Q: The target here is a transcriptional regulator from Cupriavidus, possibly shown as just one domain, and the binder is a nanobody of 124 residues. Both are numbered sequentially along the chains shown.
Target sequence: MKLAEYLESTKTSQAAFAKGLGVSQGLVYQWIAGKRPVSAEQCPLIERLTDGAVTCEELNDKVDWAFVRGSGDRAAV
Starting binder, the first parent sequence: QVQLVESGGGLVQAGGSLKVSCAASGRDEHLFVMAWFRQAPGKEREFVSGISVNGRAHYADSVKGRFTISRDNTKNTVSLQMDSLKPEDTAVYYCAASDRFILGGYRARNFAYWGQGTQVTVSS

Co-folded model of the target and the binder:
């Protein structure tokens, strides 16, 4: 689901989400407003911390996540 | 600030069932994780079960299949249904909560809020 939908479904304010991650509320606002993509480093963290509810693809459309996810499969061979 | 109050502890025979509950008050804080820890006399406090705000549950291996954690976000309550109880489950059970996301497992140091505990005693 999108980050805004996750916040609504969990009754989480932008301020509470920022506190939970240890980032500024202004940064969370910029993410929700579409003014800034979530950094490539933070996307996997948010996906993991939301238990997969919010995916990297939903947080950032500038990264080739299909390729990134495929490197784990190659490592397992 | 958040205050946690446990209830539902008591004495039960081995093989029996018991449900403990925890109510959180002080609605200024969003609780991303609520959990149960337990401490037997002379032992360190150990993780029992935890549940995230989106309902994902985690269990210590020693209680998997016997204990079920549940959470009501509208009432800010967490419950632990304990079935097939053993004398080894005898402990003080503590409710814990975090207003932060938790990485790397559910360790006591990751929780900012604690209840005073409720005694669970399982007789043989």
What does the binder hold on to?

A: It sits on a mostly helical surface. In CDR3, the binder's Phe101 packs on target Phe17, Gly20, Leu21 and Leu49, and pairs backbone to backbone with Gly20. Leu103 covers Leu45 and Leu49. In CDR1, Phe32 lies on Thr12, Ala16 and Gly20. Around this greasy centre, binder Glu29 and Asp99 form salt bridges with target Lys19, while CDR2 reaches Thr10, Thr50 and Asp51. Every structure and every outcome discussed here is computed, not measured in an experiment.

Q: Start with L103Y. Leu103, in CDR3, packs on target Leu45 and Leu49. Is complex formation with the target favoured or disfavoured by this substitution?

A: Disfavoured, by prediction: the design ranks plainly below the parent sequence, which stays as it is. The model does not settle on a placement for Tyr103, so contacts cannot explain the result. Tyrosine is bulkier than leucine and carries a hydroxyl, which may suit this greasy spot less well.

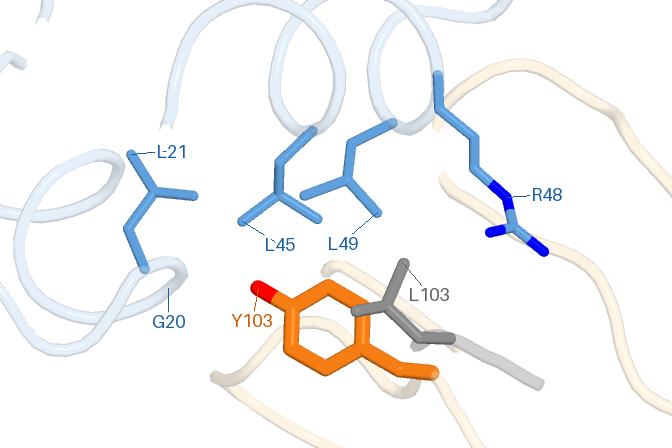
L103Y in close-up, with the old side chain in gray, the new one in orange and target residues Leu45, Arg48 and Leu49 among those in blue. Each close-up shows one of several predicted models, with close polar atoms joined by dashes; a bond that most other predictions lack is treated as absent in the text.

Q: Next, V53Y + R56Y, both in CDR2. Val53 packs on target Thr10, and Arg56 on target Asp51. Would you expect the pair to loosen this binder's hold on the target?

A: Yes, the predicted hold loosens plainly, and the parent sequence is kept. Neither tyrosine gets a reliable position. R56Y does remove a positive charge beside the acidic Asp51, a possible cost, but the two substitutions are not separated here.

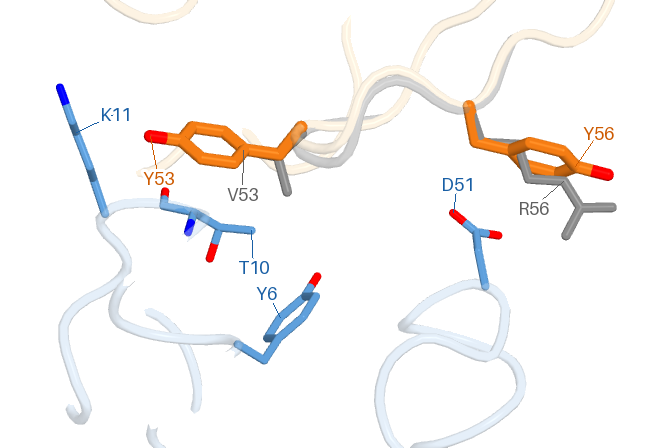
V53Y and R56Y laid onto the earlier design's pose, near target residues Thr10 and Asp51.

Q: Now H30K, in CDR1. His30 hydrogen-bonds to target Thr12 and packs on Thr12 and Ala16. Does the substitution leave the binding affinity intact?

A: No, the predicted affinity increases, and by a large margin, so H30K becomes part of the parent sequence. Lys30 still packs on Thr12 and Ala16, but its side chain now hydrogen-bonds to the backbone of Thr10. The longer, charged chain probably helps by reaching that polar backbone. CDR2 shifts as well: Asn54 gains contacts with target Tyr6 and the backbone of Leu49, while giving up its bond to the backbone of Thr50, and Val53 lets go of Thr10.

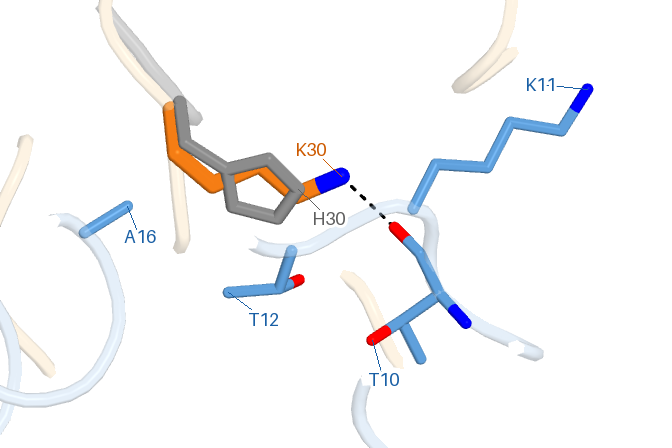
H30K in close-up, with target residues Thr10, Lys11, Thr12 and Ala16.

Q: Take F32Y + F101I. Phe32 lies on target Thr12, Ala16 and Gly20; Phe101 packs on Phe17, Gly20, Leu21 and Leu49. Does the pair improve, impair or maintain binding?

A: It likely impairs binding, with a large predicted loss, so the parent sequence is unchanged. The placement of both new side chains is uncertain. Together they add a hydroxyl at one aromatic contact and remove the ring from the other, either of which could hurt; this design cannot say which matters more.

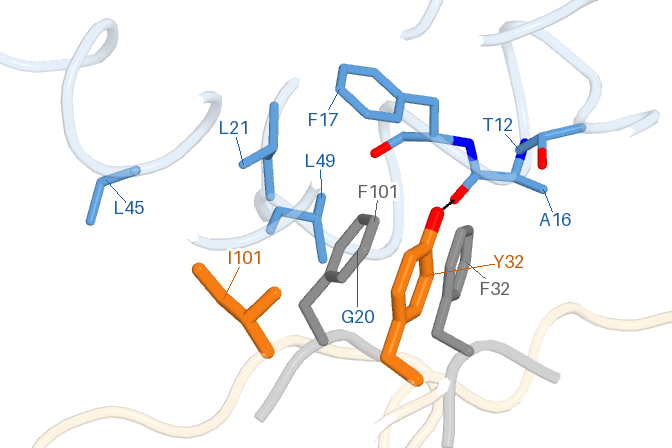
F32Y and F101I in close-up, with target residues including Ala16, Phe17, Gly20 and Leu49.

Q: Then N54Q + L103N. Asn54 hydrogen-bonds to target Tyr6, Asp51 and the backbone of Leu49, and packs on Tyr6, Thr50 and Asp51. Leu103 packs on Leu45 and Leu49. Does this variant bind more tightly than the parent sequence does?

A: Yes, more tightly, by a plain predicted margin, and both substitutions are carried forward. Gln54 keeps those hydrogen bonds and adds one to the backbone of Thr50, perhaps because its chain is longer. Asn103 stays on Leu45 but trades its packing on Leu49 for a hydrogen bond to Arg48. The gain belongs to the pair; neither change is tested alone.

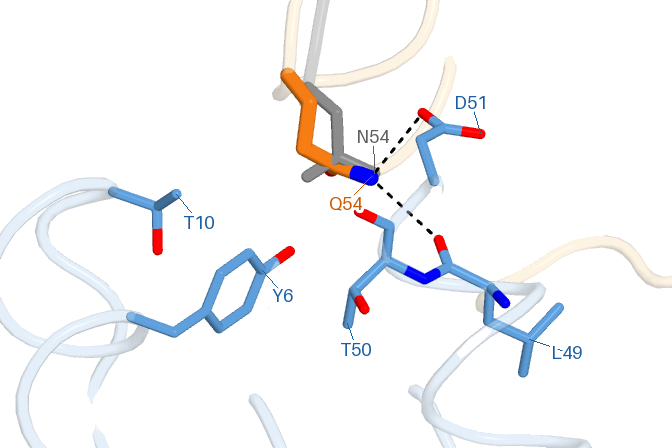
N54Q in close-up, with target residues Tyr6, Leu49, Thr50 and Asp51 among those drawn.

Q: Consider Q54H + R56K. Gln54 has the contacts just described, and Arg56 packs on target Asp51. Were the binder to carry both, how would it fare relative to the parent sequence?

A: Likely much worse, so neither is kept. His54 holds on to Tyr6, Thr50 and Asp51 by packing, but only its hydrogen bond to Tyr6 survives. Lys56 just grazes Asp51, and Arg100 in CDR3 loses its contacts with Lys19 and Gly20. The lost polar contacts are a plausible reason, though the pair leaves the blame shared.

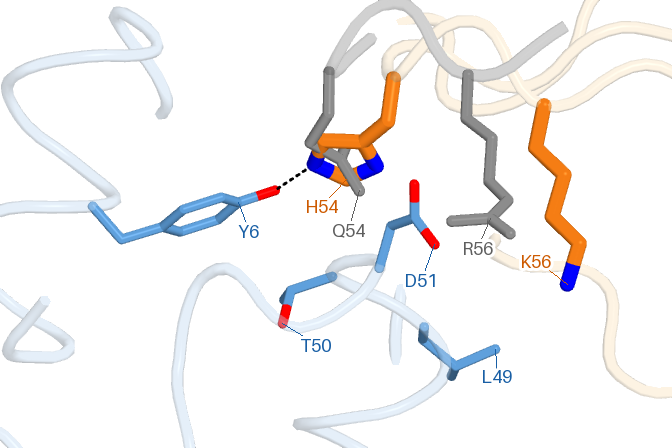
Q54H and R56K in close-up, with target residues Tyr6, Leu49, Thr50 and Asp51.

Q: What about Q54D + N103Y? Gln54 bonds with Tyr6, Asp51 and the backbones of Leu49 and Thr50; Asn103 packs on Leu45 and bonds with Arg48. Is complex formation favoured or disfavoured?

A: Strongly disfavoured, according to the prediction, and the parent sequence stands. Neither new side chain has a dependable pose. Asp54 would put a negative charge close to the target's own Asp51, which may repel it, but N103Y changes at the same time.

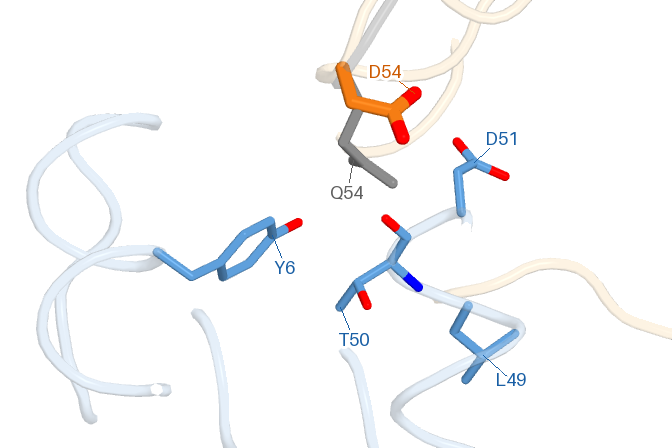
Q54D laid onto the earlier design's pose, near target residues Tyr6, Leu49, Thr50 and Asp51.

Q: Try Q54H by itself, with Arg56 left alone and the same Gln54 contacts at stake. Would you expect it to loosen the binder's hold?

A: Yes, the predicted hold loosens greatly, and glutamine stays. His54 again bonds only with Tyr6 while packing on Tyr6, Thr50 and Asp51. The single substitution is therefore enough for a large predicted loss without R56K. Histidine's ring probably cannot replace the several hydrogen bonds that glutamine's amide makes here.

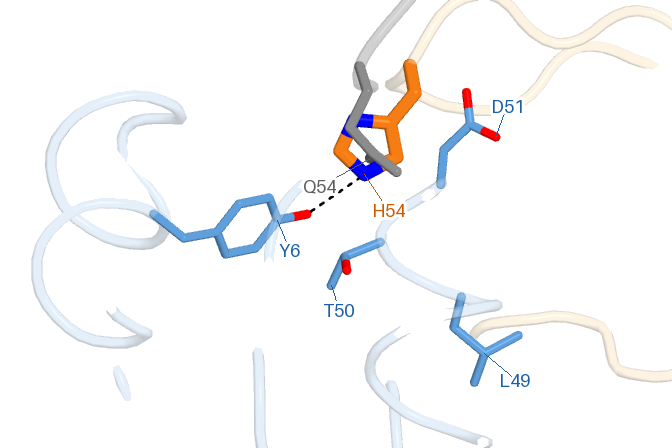
Q54H alone in close-up, with target residues Tyr6, Leu49, Thr50 and Asp51.

Q: And F32Y by itself? Phe32 still packs on target Thr12, Ala16 and Gly20. Does this leave the binding affinity intact?

A: No, the predicted affinity drops sharply, and Phe32 remains. This one hydroxyl is enough for a large loss without any change at Phe101. The model gives no firm position for Tyr32, but a polar group placed against a largely nonpolar patch is a reasonable suspect.

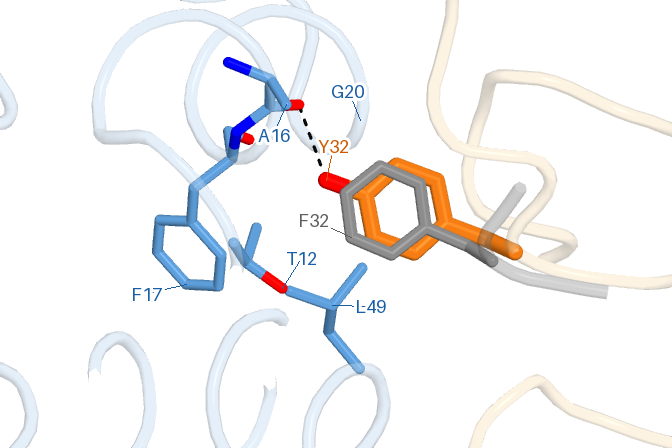
F32Y alone in close-up, with target residues Thr12, Ala16, Phe17, Gly20 and Leu49.

Q: Next is K30V + N103L. Lys30 packs on Thr12 and bonds with the backbone of Thr10; Asn103 packs on Leu45 and bonds with Arg48. Does the pair improve, impair or maintain binding?

A: It likely impairs binding severely, so the parent sequence is kept. Val30 packs on Thr12 and Ala16, and Leu103 spreads over Leu45, Arg48 and Leu49. Packing is well supplied, but the side-chain hydrogen bonds at both positions are gone, which may be what costs the design. The shares of the two substitutions remain unknown.

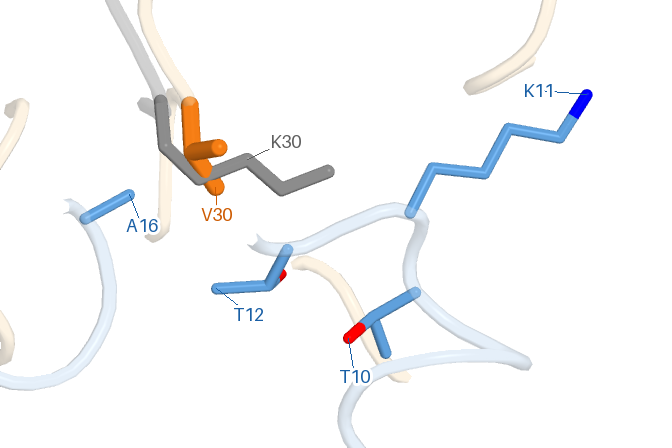
K30V in close-up, with target residues Thr10, Lys11, Thr12 and Ala16.

Q: Now R100Y + N103G, both in CDR3. Arg100 bonds with the backbone of target Lys19 and packs on Gly20; Asn103 touches Leu45 and Arg48. Does this variant bind more tightly than the parent sequence?

A: No, far less tightly in the prediction, and neither change is adopted. No trustworthy contacts emerge for either residue. Glycine has no side chain with which to replace asparagine's contacts, one likely cost, but the effect of R100Y cannot be separated from it.

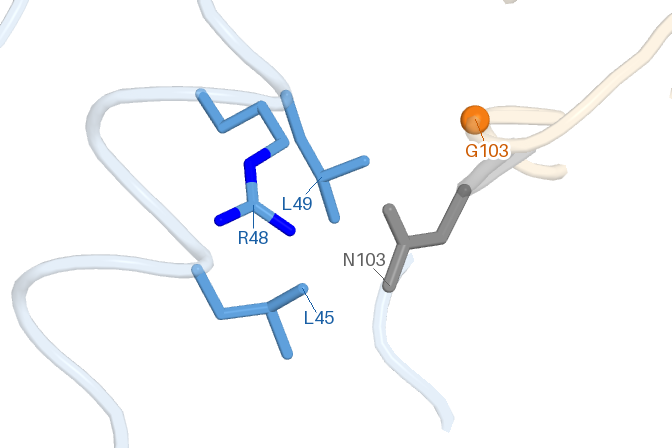
N103G laid onto the earlier design's pose, near target residues Leu45, Arg48 and Leu49.

Q: Consider K30N + D99F. Lys30 bonds with the backbone of Thr10 and packs on Thr12, while Asp99 forms a salt bridge with target Lys19. How would the binder fare relative to the parent sequence?

A: Likely much worse, so both original residues stay. The new side chains are not placed with confidence. Phenylalanine has no charge to pair with Lys19, which probably contributes, while asparagine is shorter than lysine; the pair does not divide the loss between them.

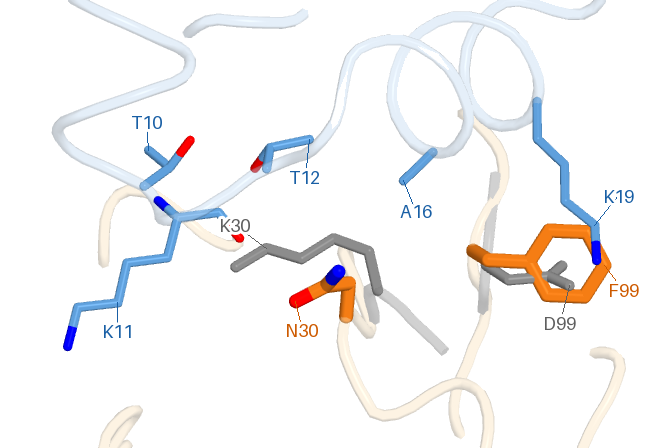
K30N and D99F laid onto the earlier design's pose, near target residues Thr10, Thr12 and Lys19.

Q: Then V53L + G105P. Val53, in CDR2, now makes only a marginal contact with target Tyr6, and Gly105, in CDR3, has no steady contact. Is complex formation favoured or disfavoured?

A: Favoured, with a plain predicted gain, and both substitutions join the parent sequence. Leu53 packs on Thr10, perhaps because its side chain is larger than valine's. Pro105 still makes no steady contact, so any contribution from it is not visible at the interface, and the pair does not show which change matters.

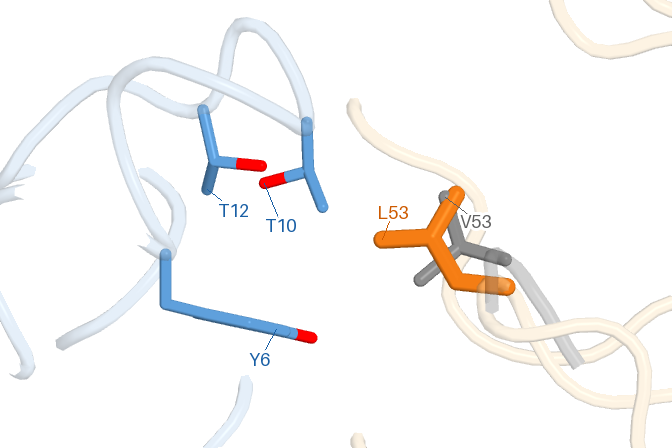
V53L in close-up, with target residues Tyr6, Thr10 and Thr12.

Q: What of F32W + F101Y? Phe32 packs on Thr12, Ala16 and Gly20, and Phe101 on Phe17, Gly20, Leu21 and Leu49, with its backbone paired to Gly20. Would you expect the pair to loosen the hold?

A: Yes, the predicted hold loosens greatly, and both phenylalanines are retained. Trp32 reaches Thr12, Phe17, Gly20 and Leu49 and bonds with the backbone of Ala16. Tyr101 keeps its backbone pairing but now packs on Arg48 and Leu49. Elsewhere, Asp99 packs on Lys19, Leu53 leaves Thr10, and Gln54 no longer packs on Tyr6. The larger tryptophan may disturb the fit, though the pair does not isolate it.

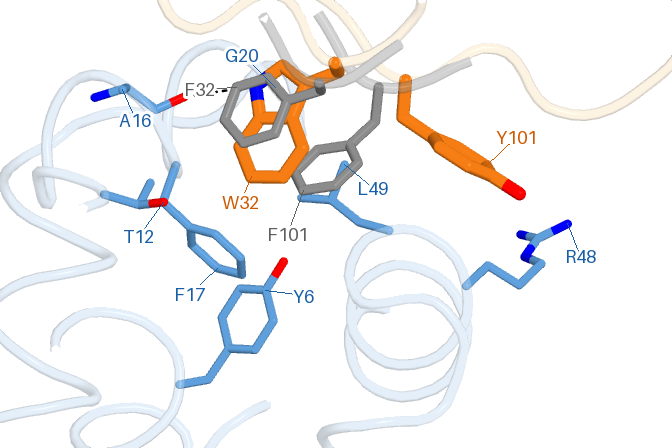
F32W and F101Y in close-up, with target residues including Ala16, Phe17, Gly20, Arg48 and Leu49.

Q: Next, R56F + R100F. Arg56 packs on target Asp51 and forms a salt bridge with it; Arg100 packs on Gly20. Does the pair leave the affinity intact?

A: No, the predicted affinity drops by a large margin, and both arginines stay. Phe56 still packs on Asp51, and Phe100 on Lys19 and Gly20, so contact persists without the arginines' charge. The lost salt bridge with Asp51 may matter, but the two changes are not told apart.

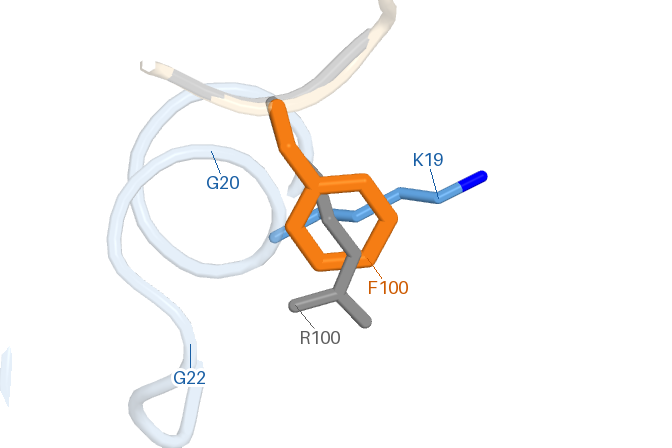
R100F in close-up, with target residues Lys19, Gly20 and Gly22.

Q: Now A108E, in CDR3, where Ala108 has no steady contact with the target. Does it improve, impair or maintain binding?

A: It likely maintains binding: the prediction is about level with the parent sequence, which is kept without the substitution. Glu108 makes no steady contact either, which fits a neutral result. Arg56 does lose its salt bridge with Asp51 in this model, yet no clear penalty follows.

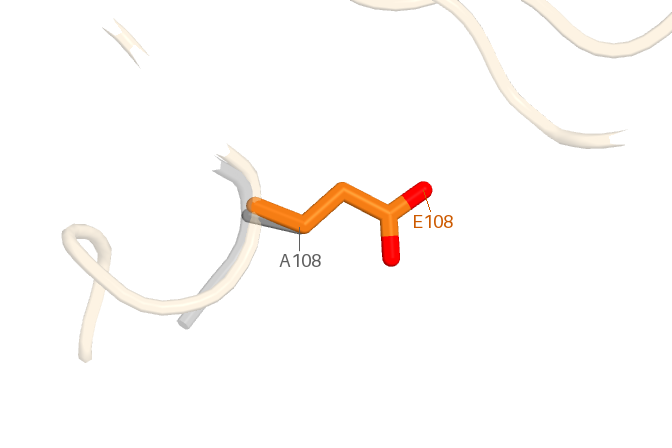
A108E in close-up, with no target residue near enough to be drawn.

Q: And S52R, in CDR2? Ser52 hydrogen-bonds to target Asp51. Does this variant bind more tightly than the parent sequence?

A: No, it is predicted to bind plainly less tightly, so Ser52 stays. Arg52 forms a salt bridge with Asp51 and bonds with the backbone of Arg48, and Asp99 gains packing on Lys19, while Gln54 no longer packs on Thr50. On contacts alone this looks richer, so they do not explain the decline.

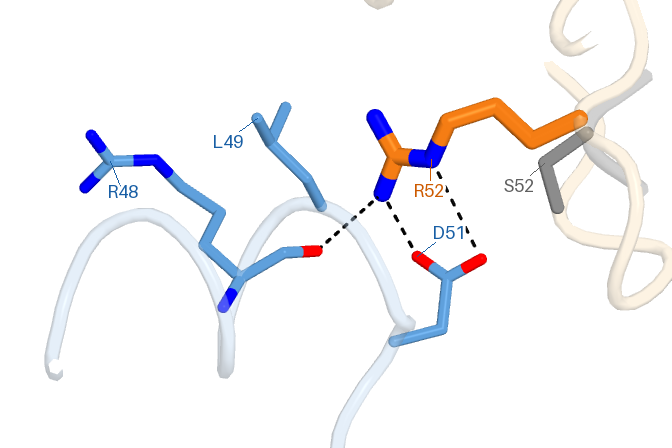
S52R in close-up, with target residues Arg48, Leu49 and Asp51.

Q: Which design comes out best overall?

A: The parent sequence that entered the last comparison, carrying H30K + V53L + N54Q + L103N + G105P. It is predicted to bind far better than the starting design.
Final binder: QVQLVESGGGLVQAGGSLKVSCAASGRDEKLFVMAWFRQAPGKEREFVSGISLQGRAHYADSVKGRFTISRDNTKNTVSLQMDSLKPEDTAVYYCAASDRFINGPYRARNFAYWGQGTQVTVSS

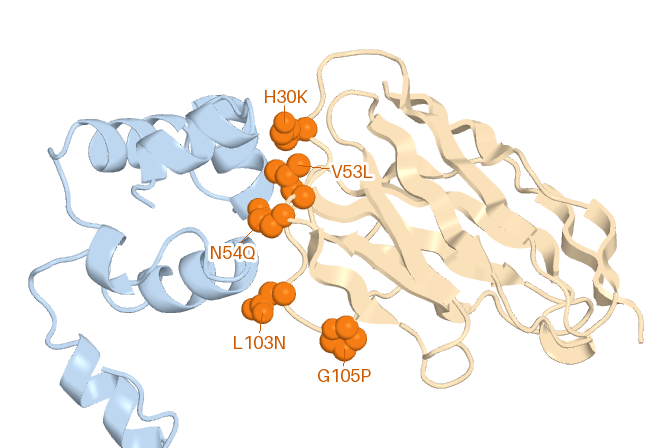
The whole final complex, with the target in pale blue, the binder in pale orange and the side chains that differ from the start as orange spheres.

Q: So what does this target want from a binder?

A: The predictions favor an aromatic centre with polar and charged contacts around it. Phe32 should stay phenylalanine: tyrosine alone is costly, and tryptophan fares badly in a pair. Phe101 packs on the same greasy patch, but its replacements were tried only alongside changes at 32, so its own demands are less certain.

At position 30, a long, positively charged lysine is favored over histidine; valine and asparagine appear only in losing pairs. At 54, glutamine suits the cluster of polar partners, and histidine alone is a large step down. Aspartate there is doubtful, having been tested only in a pair.

Glu29 and Asp99 suit Lys19 by charge, and Arg56 suits Asp51, although losing that last salt bridge is not always costly. Keeping Arg100 is also prudent, since both designs that replace it fall, each with a second change. Ser52 is better left small than turned into arginine.

Leucine at 53 and asparagine at 103 belong to favored pairs, so their separate value is unproven. At 103, tyrosine in place of leucine is unfavorable by itself. The broad cautions are to avoid adding polarity at Phe32, to avoid giving up Gln54's hydrogen bonds, and not to assume that more contacts mean a better predicted binder.